# Mapping an antibody Fv onto a GntR-type DNA-binding domain

## The surface and the starting antibody

The surface the binder covers is a short loop and the two helix segments beside it, on an HTH gntR-type domain-containing protein from Pseudomonadota. It mixes an aromatic and proline-rich stretch with charged and polar groups, so a binder needs both greasy and polar side chains.

Target sequence: MADDKTSEPMGPATASERVYREIKRLLMEEYWPRGTHLHPGKIAEMLSITKSSTAVREALYRLLGEGMVAHMEGRGFYVP

Starting antibody, heavy-chain and light-chain variable domains: VH: EVQLVESGGGLVQPGGSLRLSCAASGFNILVHPMHWVRQAPGKGLEWVASINPLDDSTYYADSVKGRFTISADTSKNTAYLQMNSLRAEDTAVYYCARFTPPKAEKQRAYWGQGTLVTVSS VL: DIQMTQSPSSLSASVGDRVTITCRASQSIGNYLAWYQQKPGKAPKLLIYSASKLQSGVPSRFSGSRSGTDFTLTISSLQPEDFATYYCQQTLDSIILTFGQGTKVEIK

In silico complex, binder last:
């Protein structure tokens, strides 16, 4: 479901783009209720695309800039 | 193949406790909210509790708040329902369930086979 | 809080009859409604999703429709295997689940 273009998982930049696309799809399909806390470590585990929480944070910051997730000090990333 | 298997039901006295398990296979419960729905003999379907395993947020029907606790162990791919202070009106078949997200193009509903809880003197 | 009011609570019908079951939502839920069939001793089976879309493998005699907050399940020609209890479920709120009270269909 996540990967309709390539199946090669390599590098943080490639992993971050694949993570971004998958999280965006899950958000658009409303997999999670509003207010769900989006823990980068749990997301890395869930997706099994990368072990890198940095790559997941990069994807989440990108989604934040697009208004798809929210961020609050002390709470982290969450579903708006 | 998605499967949900409930276990832990049985006969218990009023005021007693039971823990139900819902073992999931064919999907990662971290991704999907999990639900308990019960059905008393001859009655309809009643939602009991839900959990979002991603952030461990939990939700309960008013009839069970303070007595029941839903939880998940993602390392075992299993959801649980801890039932305390059981009453006769808690007698039911307990199902665990998982649903496709509301905006998915095609929808599916997955239910276990159910496990019977009987609360009787 | 979304409530679903389902009617009738039971009905008796003959093979070949057209059967209609209704649910009314307490607020607008769009097409976020599912219909289930449940036979004794079994888990509910999804028949209709998104108000009117037939689940794979469900006979075409089953159909669903919506008018505002009123939803209808229709069985165009009742068959002996359709003896069951039917439930609607709002699917707009995917965390707090809400079902109609159920309609028991008895074939006579």
């Amino acid at each position: 479901m996540a990967d309709d273009k390539t199946s090669e998982p390599m590098g943080p930049a490639t992993a971050s783009e694949r993570v971004y696309r998958e999280i965006k799809r899950l958000l658009m399909e409303e997999y999670w209720p509003r207010g769900t806390h989006l823990h980068p470590g749990k997301i890395a585990e869930m997706l099994s695309i990368t072990k890198s929480s940095t790559a997941v944070r990069e994807a989440l910051y990108r989604l934040l800039g697009e208004g798809m997730v929210a961020h609050m000090e002390g709470r982290g990333f969450y579903v708006p | 193949e998605v499967q949900l298997v409930e276990s832990g039901g049985g006969l218990v006295q009023p005021g007693g406790s039971l823990r139900l398990s819902c073992a999931a296979s064919g999907f990662n419960i971290l991704v999907h909210p999990m639900h308990w729905v019960r059905q008393a003999p001859g009655k309809g379907l009643e939602w009991v509790a839900s959990i979002n395993p991603l952030d461990d947020s939990t939700y309960y029907a008013d009839s069970v708040k303070g007595r029941f606790t839903i939880s998940a162990d993602t390392s075992k791919n299993t959801a649980y329902l801890q039932m305390n202070s059981l009453r006769a009106e808690d007698t039911a078949v307990y199902y665990c369930a998982r649903f496709t997200p509301p905006k998915a193009e095609k929808q599916r509903a997955y239910w276990g086979q159910g496990t019977l809880v009987t609360v009787s003197s | 809080d979304i409530q679903m009011t389902q009617s009738p609570s039971s009905l008796s019908a003959s093979v070949g009859d057209r059967v209609t079951i209704t649910c009314r939502a307490s607020q607008s839920i769009g097409n976020y409604l599912a219909w289930y069939q449940q036979k004794p001793g079994k888990a509910p089976k999804l028949l209709i999703y998104s108000a009117s879309k037939l689940q794979s493998g469900v006979p075409s005699r089953f159909s669903g429709s919506r008018s505002g907050t009123d939803f209808t399940l229709t069985i165009s020609s009742l068959q002996p295997e359709d003896f069951a209890t039917y439930y609607c479920q709002q699917t707009l709120d995917s965390i707090i689940l809400t079902f109609g009270q159920g309609t028991k269909v008895e074939i006579k």

Numbering runs sequentially along each chain, not by an antibody scheme. On the target, the loop spans Glu30 to His39, flanked by helix residues Met28 and Glu29 on one side and Lys42, Ile43, Glu45 and Met46 on the other. The heavy-chain does most of the work: CDR-H1 lies near Tyr31 and Met46, CDR-H2 reaches Trp32, Thr36, His37 and Lys42, and CDR-H3 covers Glu29, Glu30 and Tyr31. The light-chain adds Ile95 against target Pro33.

Every structure and every change in binding given here is computed; nothing has been measured.

## CDR-H1 at position 33

Heavy-chain Pro33Lys // probably a much worse binder, by prediction. The parent's Pro33 makes only slight contact with target Tyr31. The model cannot place Lys33 reliably, so its contacts are unknown. A likely reason is that a charged chain gains little beside an aromatic ring and a proline. Pro33 stays.

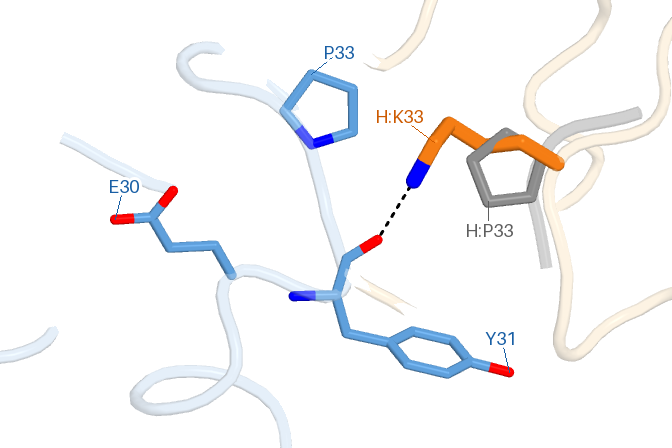
Heavy-chain Pro33Lys near target Glu30, Tyr31 and Pro33, with the old side chain gray, the new one orange and the target's residues blue. Only one of the repeated predictions is pictured each time, with dashes for its possible hydrogen bonds; the text counts only contacts that most of the models share.

Heavy-chain Pro33Ile is predicted to improve binding to the target by a large margin. Where Pro33 only grazes target Tyr31, Ile33 rests against target Pro33, and neighboring Pro101 picks up target Glu30 as Pro102 lets it go. The gain plausibly comes from a larger nonpolar side chain meeting a nonpolar partner. Ile33 joins the parent.

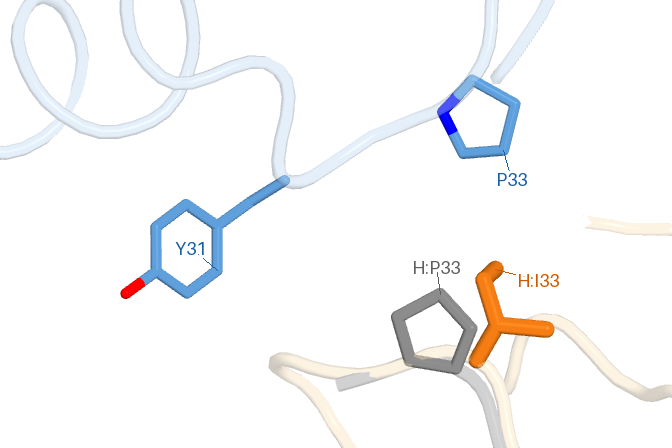
Heavy-chain Pro33Ile with target Tyr31 and Pro33.

## CDR-H2 at positions 54 and 55

With heavy-chain Asp55Thr, the overall complex is predicted to be far more loosely bound. In the parent, Asp55 sits against target Thr36 and His37, and its side chain hydrogen-bonds to the backbone of His37. The mutant's pose is too uncertain to show what replaces this. Thr is shorter and uncharged, which may cost that hydrogen bond. Asp55 stays.

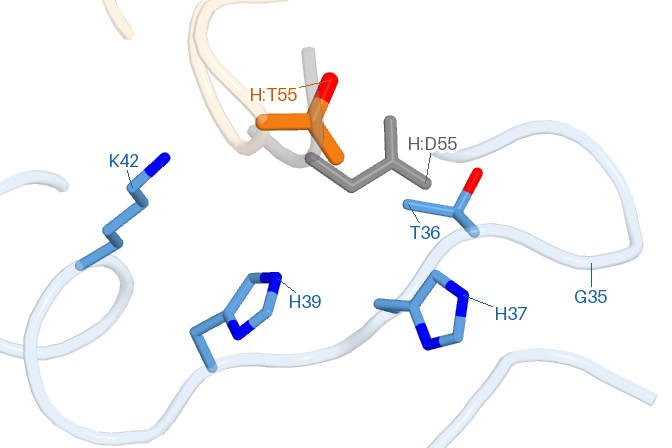
Heavy-chain Asp55Thr with target Gly35, Thr36, His37, His39 and Lys42.

The heavy-chain Leu54Asp variant's affinity for the target is estimated to be far lower than the parent's. Leu54 lies against target Trp32, Thr36 and the Lys42 side chain, while its backbone hydrogen-bonds to Lys42. No dependable pose exists for Asp54. Its charge could pair with Lys42, but the swap gives up the nonpolar surface facing Trp32, which probably matters more. Leu54 stays.

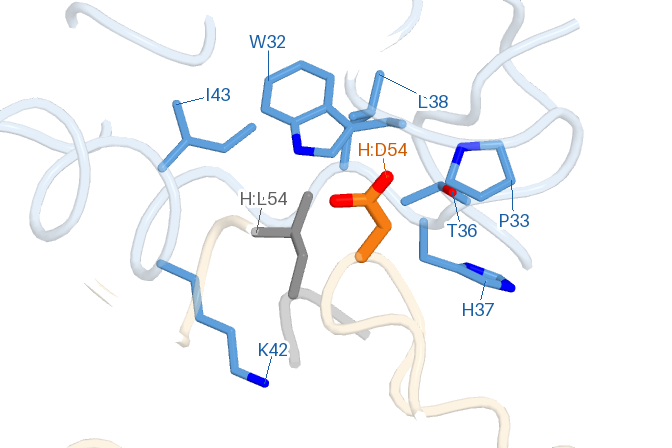
Heavy-chain Leu54Asp, laid onto the earlier design's pose, with target Trp32, Pro33, Thr36, His37, Leu38, Lys42 and Ile43.

Carrying heavy-chain Asp55Glu, the binder is, by prediction, severely impaired in binding relative to the parent. The charge is kept and the side chain is one carbon longer, yet the model offers no trustworthy placement. Since Asp55 holds both Thr36 and the His37 backbone, the extra length may simply not fit there. Asp55 stays.

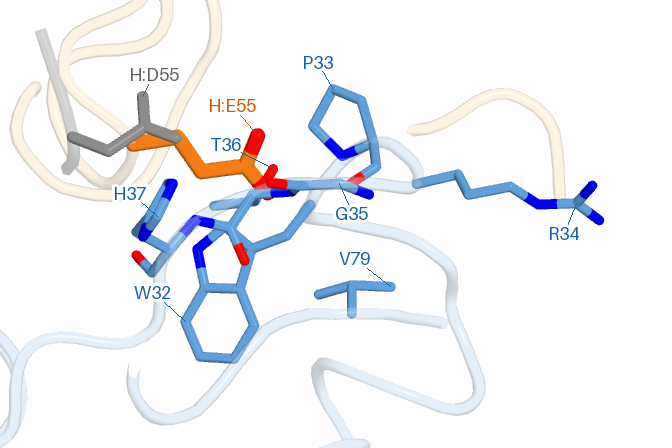
Heavy-chain Asp55Glu, laid onto the earlier design's pose, with target Trp32, Pro33, Arg34, Gly35, Thr36, His37 and Val79.

## CDR-H2 together with CDR-H3

Heavy-chain Asp55Glu plus heavy-chain Pro101Ile // probably a much worse binder, by prediction. In the parent, Pro101 lies against target Glu30 and Tyr31, and Asp55 keeps its His37 hydrogen bond. Neither new side chain can be placed with confidence. Asp55Glu alone already scores as a large loss, so this mutant says little about Ile101. The parent is unchanged.

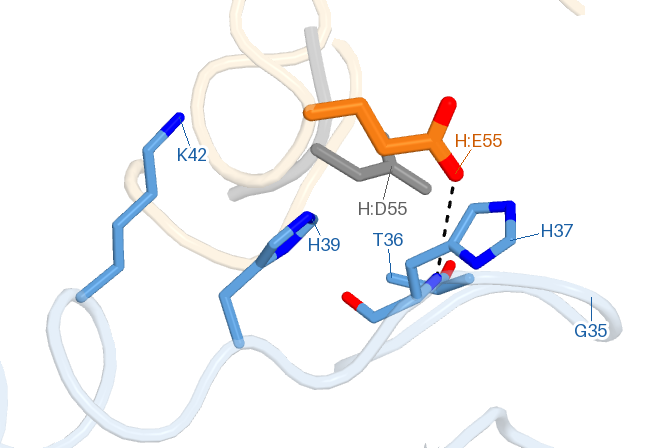
The heavy-chain Asp55Glu swap of this double mutant, with target Gly35, Thr36, His37, His39 and Lys42.

## CDR-H1 together with CDR-L3

Heavy-chain His32Phe with light-chain Ile95Val is predicted to improve binding to the target. Both positions keep their partners: residue 32 stays on target Tyr31, and light-chain residue 95 stays on target Pro33. Leu54 loses its contact with Thr36. Phe is less polar than His, which may suit the Tyr31 ring, but the swaps arrive together and neither can claim the gain. Both Phe32 and Val95 join the parent.

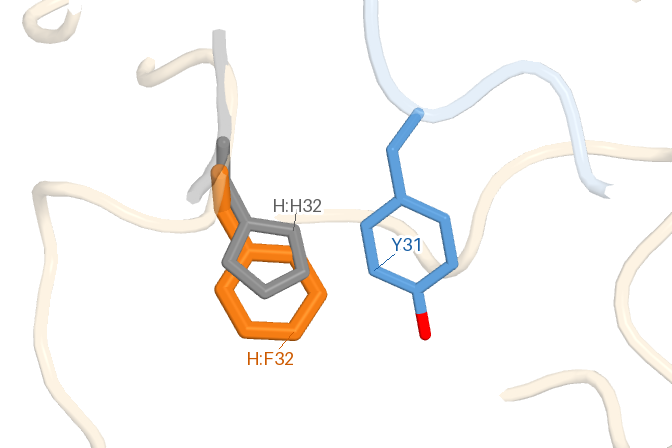
Heavy-chain His32Phe with target Tyr31.

## Back to positions 55 and 101

With heavy-chain Asp55Leu and heavy-chain Pro101Asn, the overall complex is predicted to be far more loosely bound. Asp55 has its usual hold on Thr36 and His37, and Pro101 now touches only target Tyr31. The modelled pose of the mutant is not reliable at either site. Leu cannot make the side-chain hydrogen bond of Asp, a plausible part of the loss, though Asn101 may contribute too. The parent is unchanged.

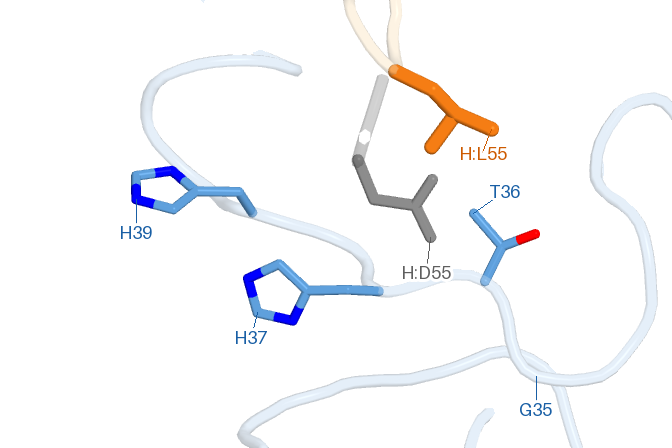
The heavy-chain Asp55Leu swap of this double mutant, with target Gly35, Thr36, His37 and His39.

## The edge near Lys42, Glu45 and Met46

The variant with heavy-chain Leu30Gln and heavy-chain Pro53Gly has an estimated affinity for the target lower than the parent's. Leu30 touches target Glu45 and Met46; Gln30 keeps only Glu45. The backbone hydrogen bond from residue 53 to Lys42 survives. Nearby, Leu54 trades its Lys42 packing for Thr36 and Leu38, and the Val31 backbone gains a hydrogen bond to Trp32. Polar Gln is probably a poorer match for Met46, but the pair is not separated. Leu30 and Pro53 stay.

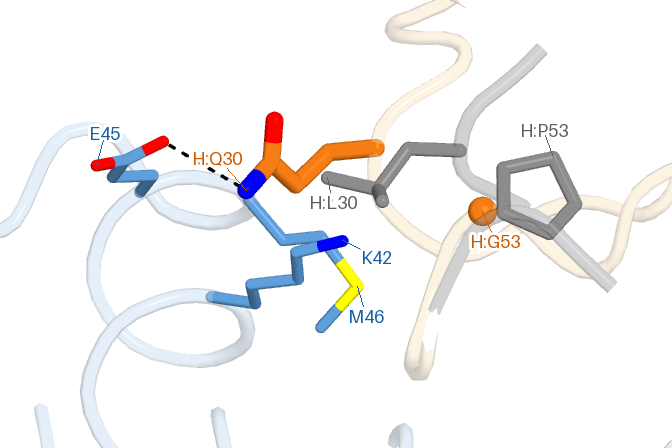
Heavy-chain Leu30Gln and Pro53Gly with target Lys42, Glu45 and Met46.

Carrying heavy-chain Asn52Asp and heavy-chain Asp56Glu, the binder is, by prediction, severely impaired in binding relative to the parent. Asn52 hydrogen-bonds to target Thr36, and Asp56 forms a salt bridge with Lys42. What the new residues touch is left open, as the model does not settle on a pose. Glu56 keeps the charge that Lys42 needs, so charge alone cannot account for the result, and the blame cannot be divided. Asn52 and Asp56 stay.

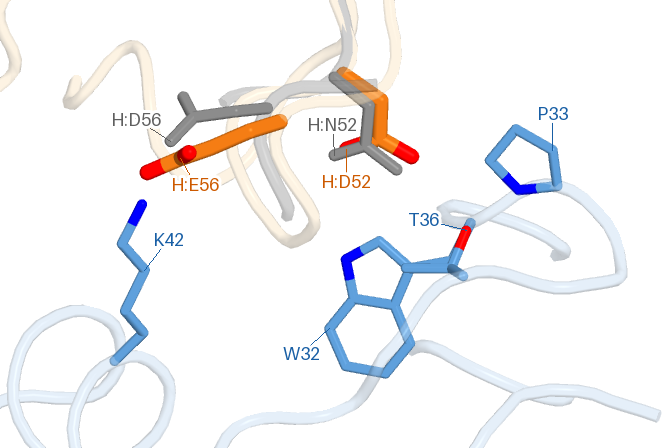
Heavy-chain Asn52Asp and Asp56Glu, laid onto the earlier design's pose, with target Trp32, Pro33, Thr36 and Lys42.

Heavy-chain Asn28Ser plus heavy-chain Leu54Ile // probably a worse binder, by prediction. Asn28 has only a faint contact with target Met46, which Ser28 does not hold. Ile54 keeps Trp32 and Lys42 and even adds Met46. The listed contacts therefore do not explain the drop, and the two swaps are not separated. Asn28 and Leu54 stay.

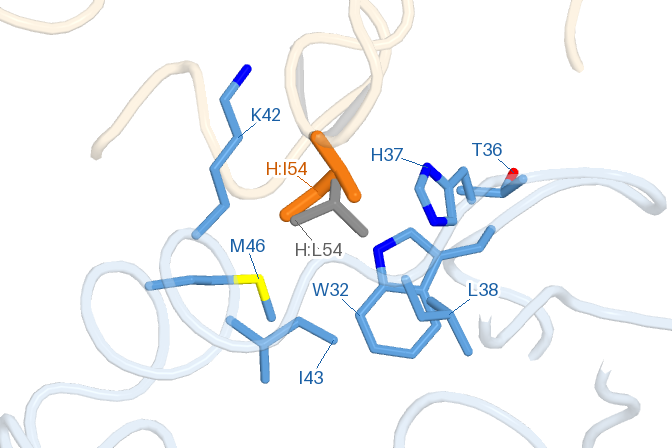
The heavy-chain Leu54Ile swap of this double mutant, with target Trp32, Thr36, His37, Leu38, Lys42, Ile43 and Met46.

## CDR-L2, then CDR-H2 at position 53

Light-chain Lys53Ser is predicted to have about no effect on binding to the target. Neither Lys53 nor Ser53 keeps a steady contact with the target, which fits a site outside the working interface. The parent keeps Lys53.

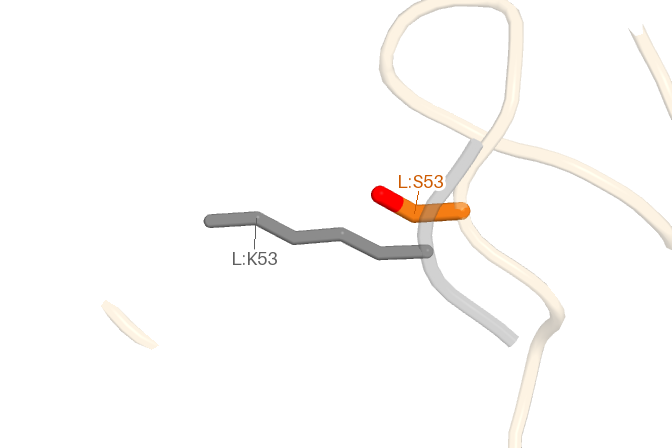
Light-chain Lys53Ser, with no target residue close enough to be drawn.

With heavy-chain Pro53Ala, the overall complex is predicted to be more tightly bound. The backbone of residue 53 hydrogen-bonds to target Lys42 before and after, so the contacts do not reveal the source of the gain. Ala is smaller and less rigid than Pro, which may let the loop settle more easily. Ala53 joins the parent.

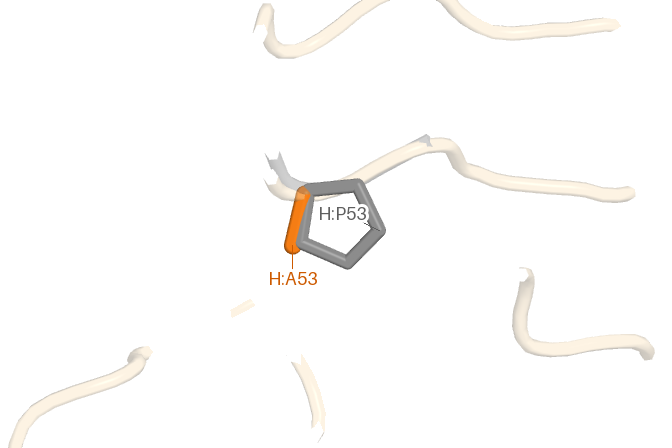
Heavy-chain Pro53Ala, with no target residue close enough to be drawn.

## Larger aromatic side chains, and the CDR-H3 rim

The heavy-chain Ile33Trp variant's affinity for the target is estimated to be far lower than the parent's. Trp33 still rests on target Pro33, as Ile33 does. Around it, however, Asn52 loses its hydrogen bond to Thr36, Leu54 loses Ile43, and Pro102 loses Glu30, against one new backbone hydrogen bond from Leu54 to Lys42. The bulk of Trp probably disturbs its neighbors. Ile33 stays.

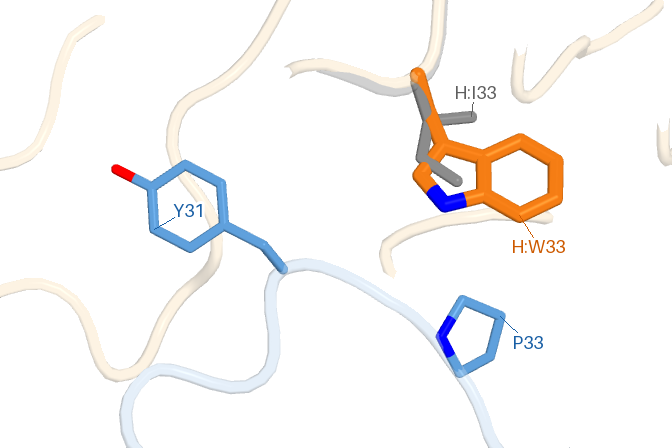
Heavy-chain Ile33Trp with target Tyr31 and Pro33.

Carrying heavy-chain Leu54Tyr, the binder is, by prediction, severely impaired in binding relative to the parent. Leu54 packs against target Trp32, Lys42 and Ile43. Tyr54 touches these and more, adding Thr36, Met46 and hydrogen bonds to the backbones of His37 and His39. Yet Asn52 loses its Thr36 hydrogen bond, and Asp55 loses both Thr36 and its His37 hydrogen bond. The larger side chain seems to gain contacts at its neighbors' expense. Leu54 stays.

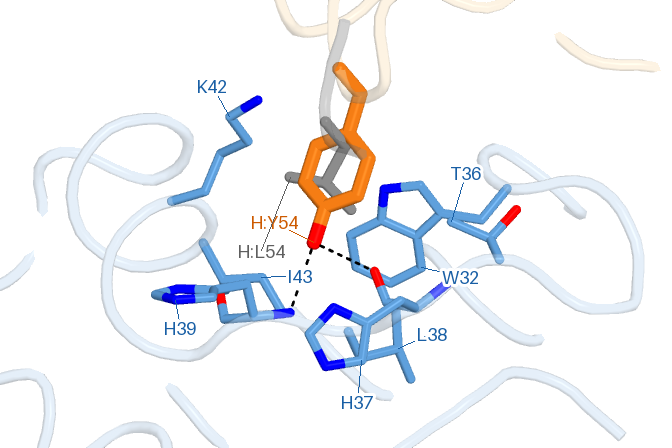
Heavy-chain Leu54Tyr with target Trp32, Thr36, His37, Leu38, His39, Lys42 and Ile43.

Heavy-chain Glu105Lys plus light-chain Lys53Ser // probably a neutral change, by prediction. None of the old or new side chains holds a steady contact with the target, so even a reversal of charge at 105 has little to act on. The parent keeps Glu105 and Lys53.

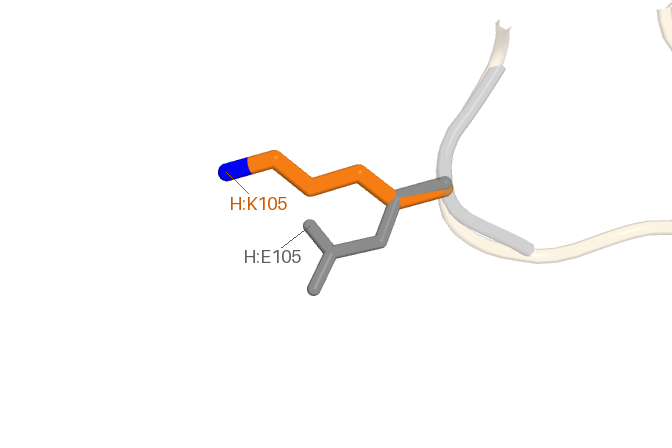
The heavy-chain Glu105Lys swap of this double mutant, with no target residue close enough to be drawn.

Heavy-chain Pro101Phe is predicted to impair binding to the target by a large margin. Pro101 sits on target Tyr31; Phe101 keeps that contact and adds Leu26 and Glu29, while Leu54 loses Ile43. The wider contact does not pay off in the prediction, perhaps because the bulky ring shifts the fit elsewhere. Pro101 stays.

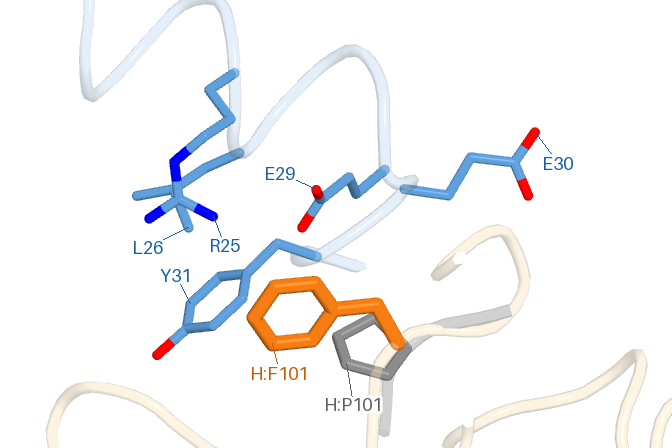
Heavy-chain Pro101Phe with target Arg25, Leu26, Glu29, Glu30 and Tyr31.

## The overall best design

The best design is the parent left standing: the starting antibody with heavy-chain Pro33Ile, His32Phe and Pro53Ala and light-chain Ile95Val. It is predicted to bind far better than the start, with a confidently modelled interface.

Final sequences, heavy-chain and light-chain: VH: EVQLVESGGGLVQPGGSLRLSCAASGFNILVFIMHWVRQAPGKGLEWVASINALDDSTYYADSVKGRFTISADTSKNTAYLQMNSLRAEDTAVYYCARFTPPKAEKQRAYWGQGTLVTVSS VL: DIQMTQSPSSLSASVGDRVTITCRASQSIGNYLAWYQQKPGKAPKLLIYSASKLQSGVPSRFSGSRSGTDFTLTISSLQPEDFATYYCQQTLDSVILTFGQGTKVEIK

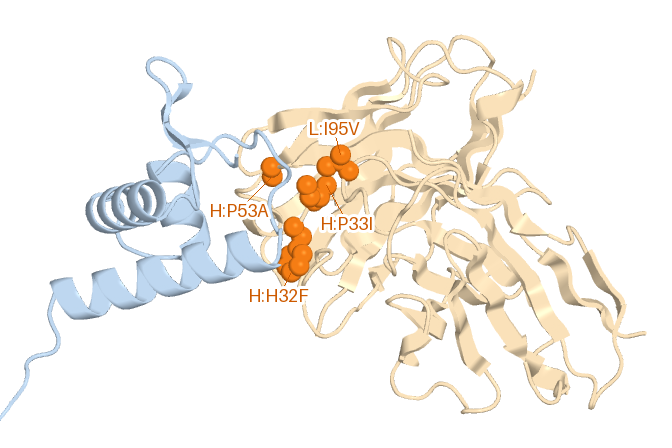
The whole final complex, with the target pale blue, the binder pale orange and the side chains that differ from the start as orange spheres.

## What this target wants from a binder

The predictions favor a heavy-chain-led interface with a mid-sized nonpolar residue at 33, facing target Pro33: Ile outranks Pro, and both Lys and Trp fall far behind. Leu54 suits the Trp32 and Lys42 patch; Asp and Tyr each cost a lot there, and Ile fares worse in a pair with Asn28Ser. Asp55 is the strictest position, since Thr and Glu each fail alone and Leu fails alongside Pro101Asn. It needs a short acidic side chain to hold the His37 backbone.

Position 53 favors small Ala over Pro, while Gly is tried only beside Leu30Gln. Pro101 is best kept, clearly so against Phe, less certainly against Ile and Asn, which are tried only with changes at 55. Asn52 and Asp56, serving Thr36 and Lys42, are best left as a pair. Phe32 and light-chain Val95 are favored together, with their shares unknown. Lys103, which pairs with target Glu30, is never varied.

What to avoid is bulk that unsettles CDR-H2 and the loss of its polar anchors. More contacts at one residue do not guarantee a better prediction, and swaps at light-chain 53 or heavy-chain 105 offer little either way.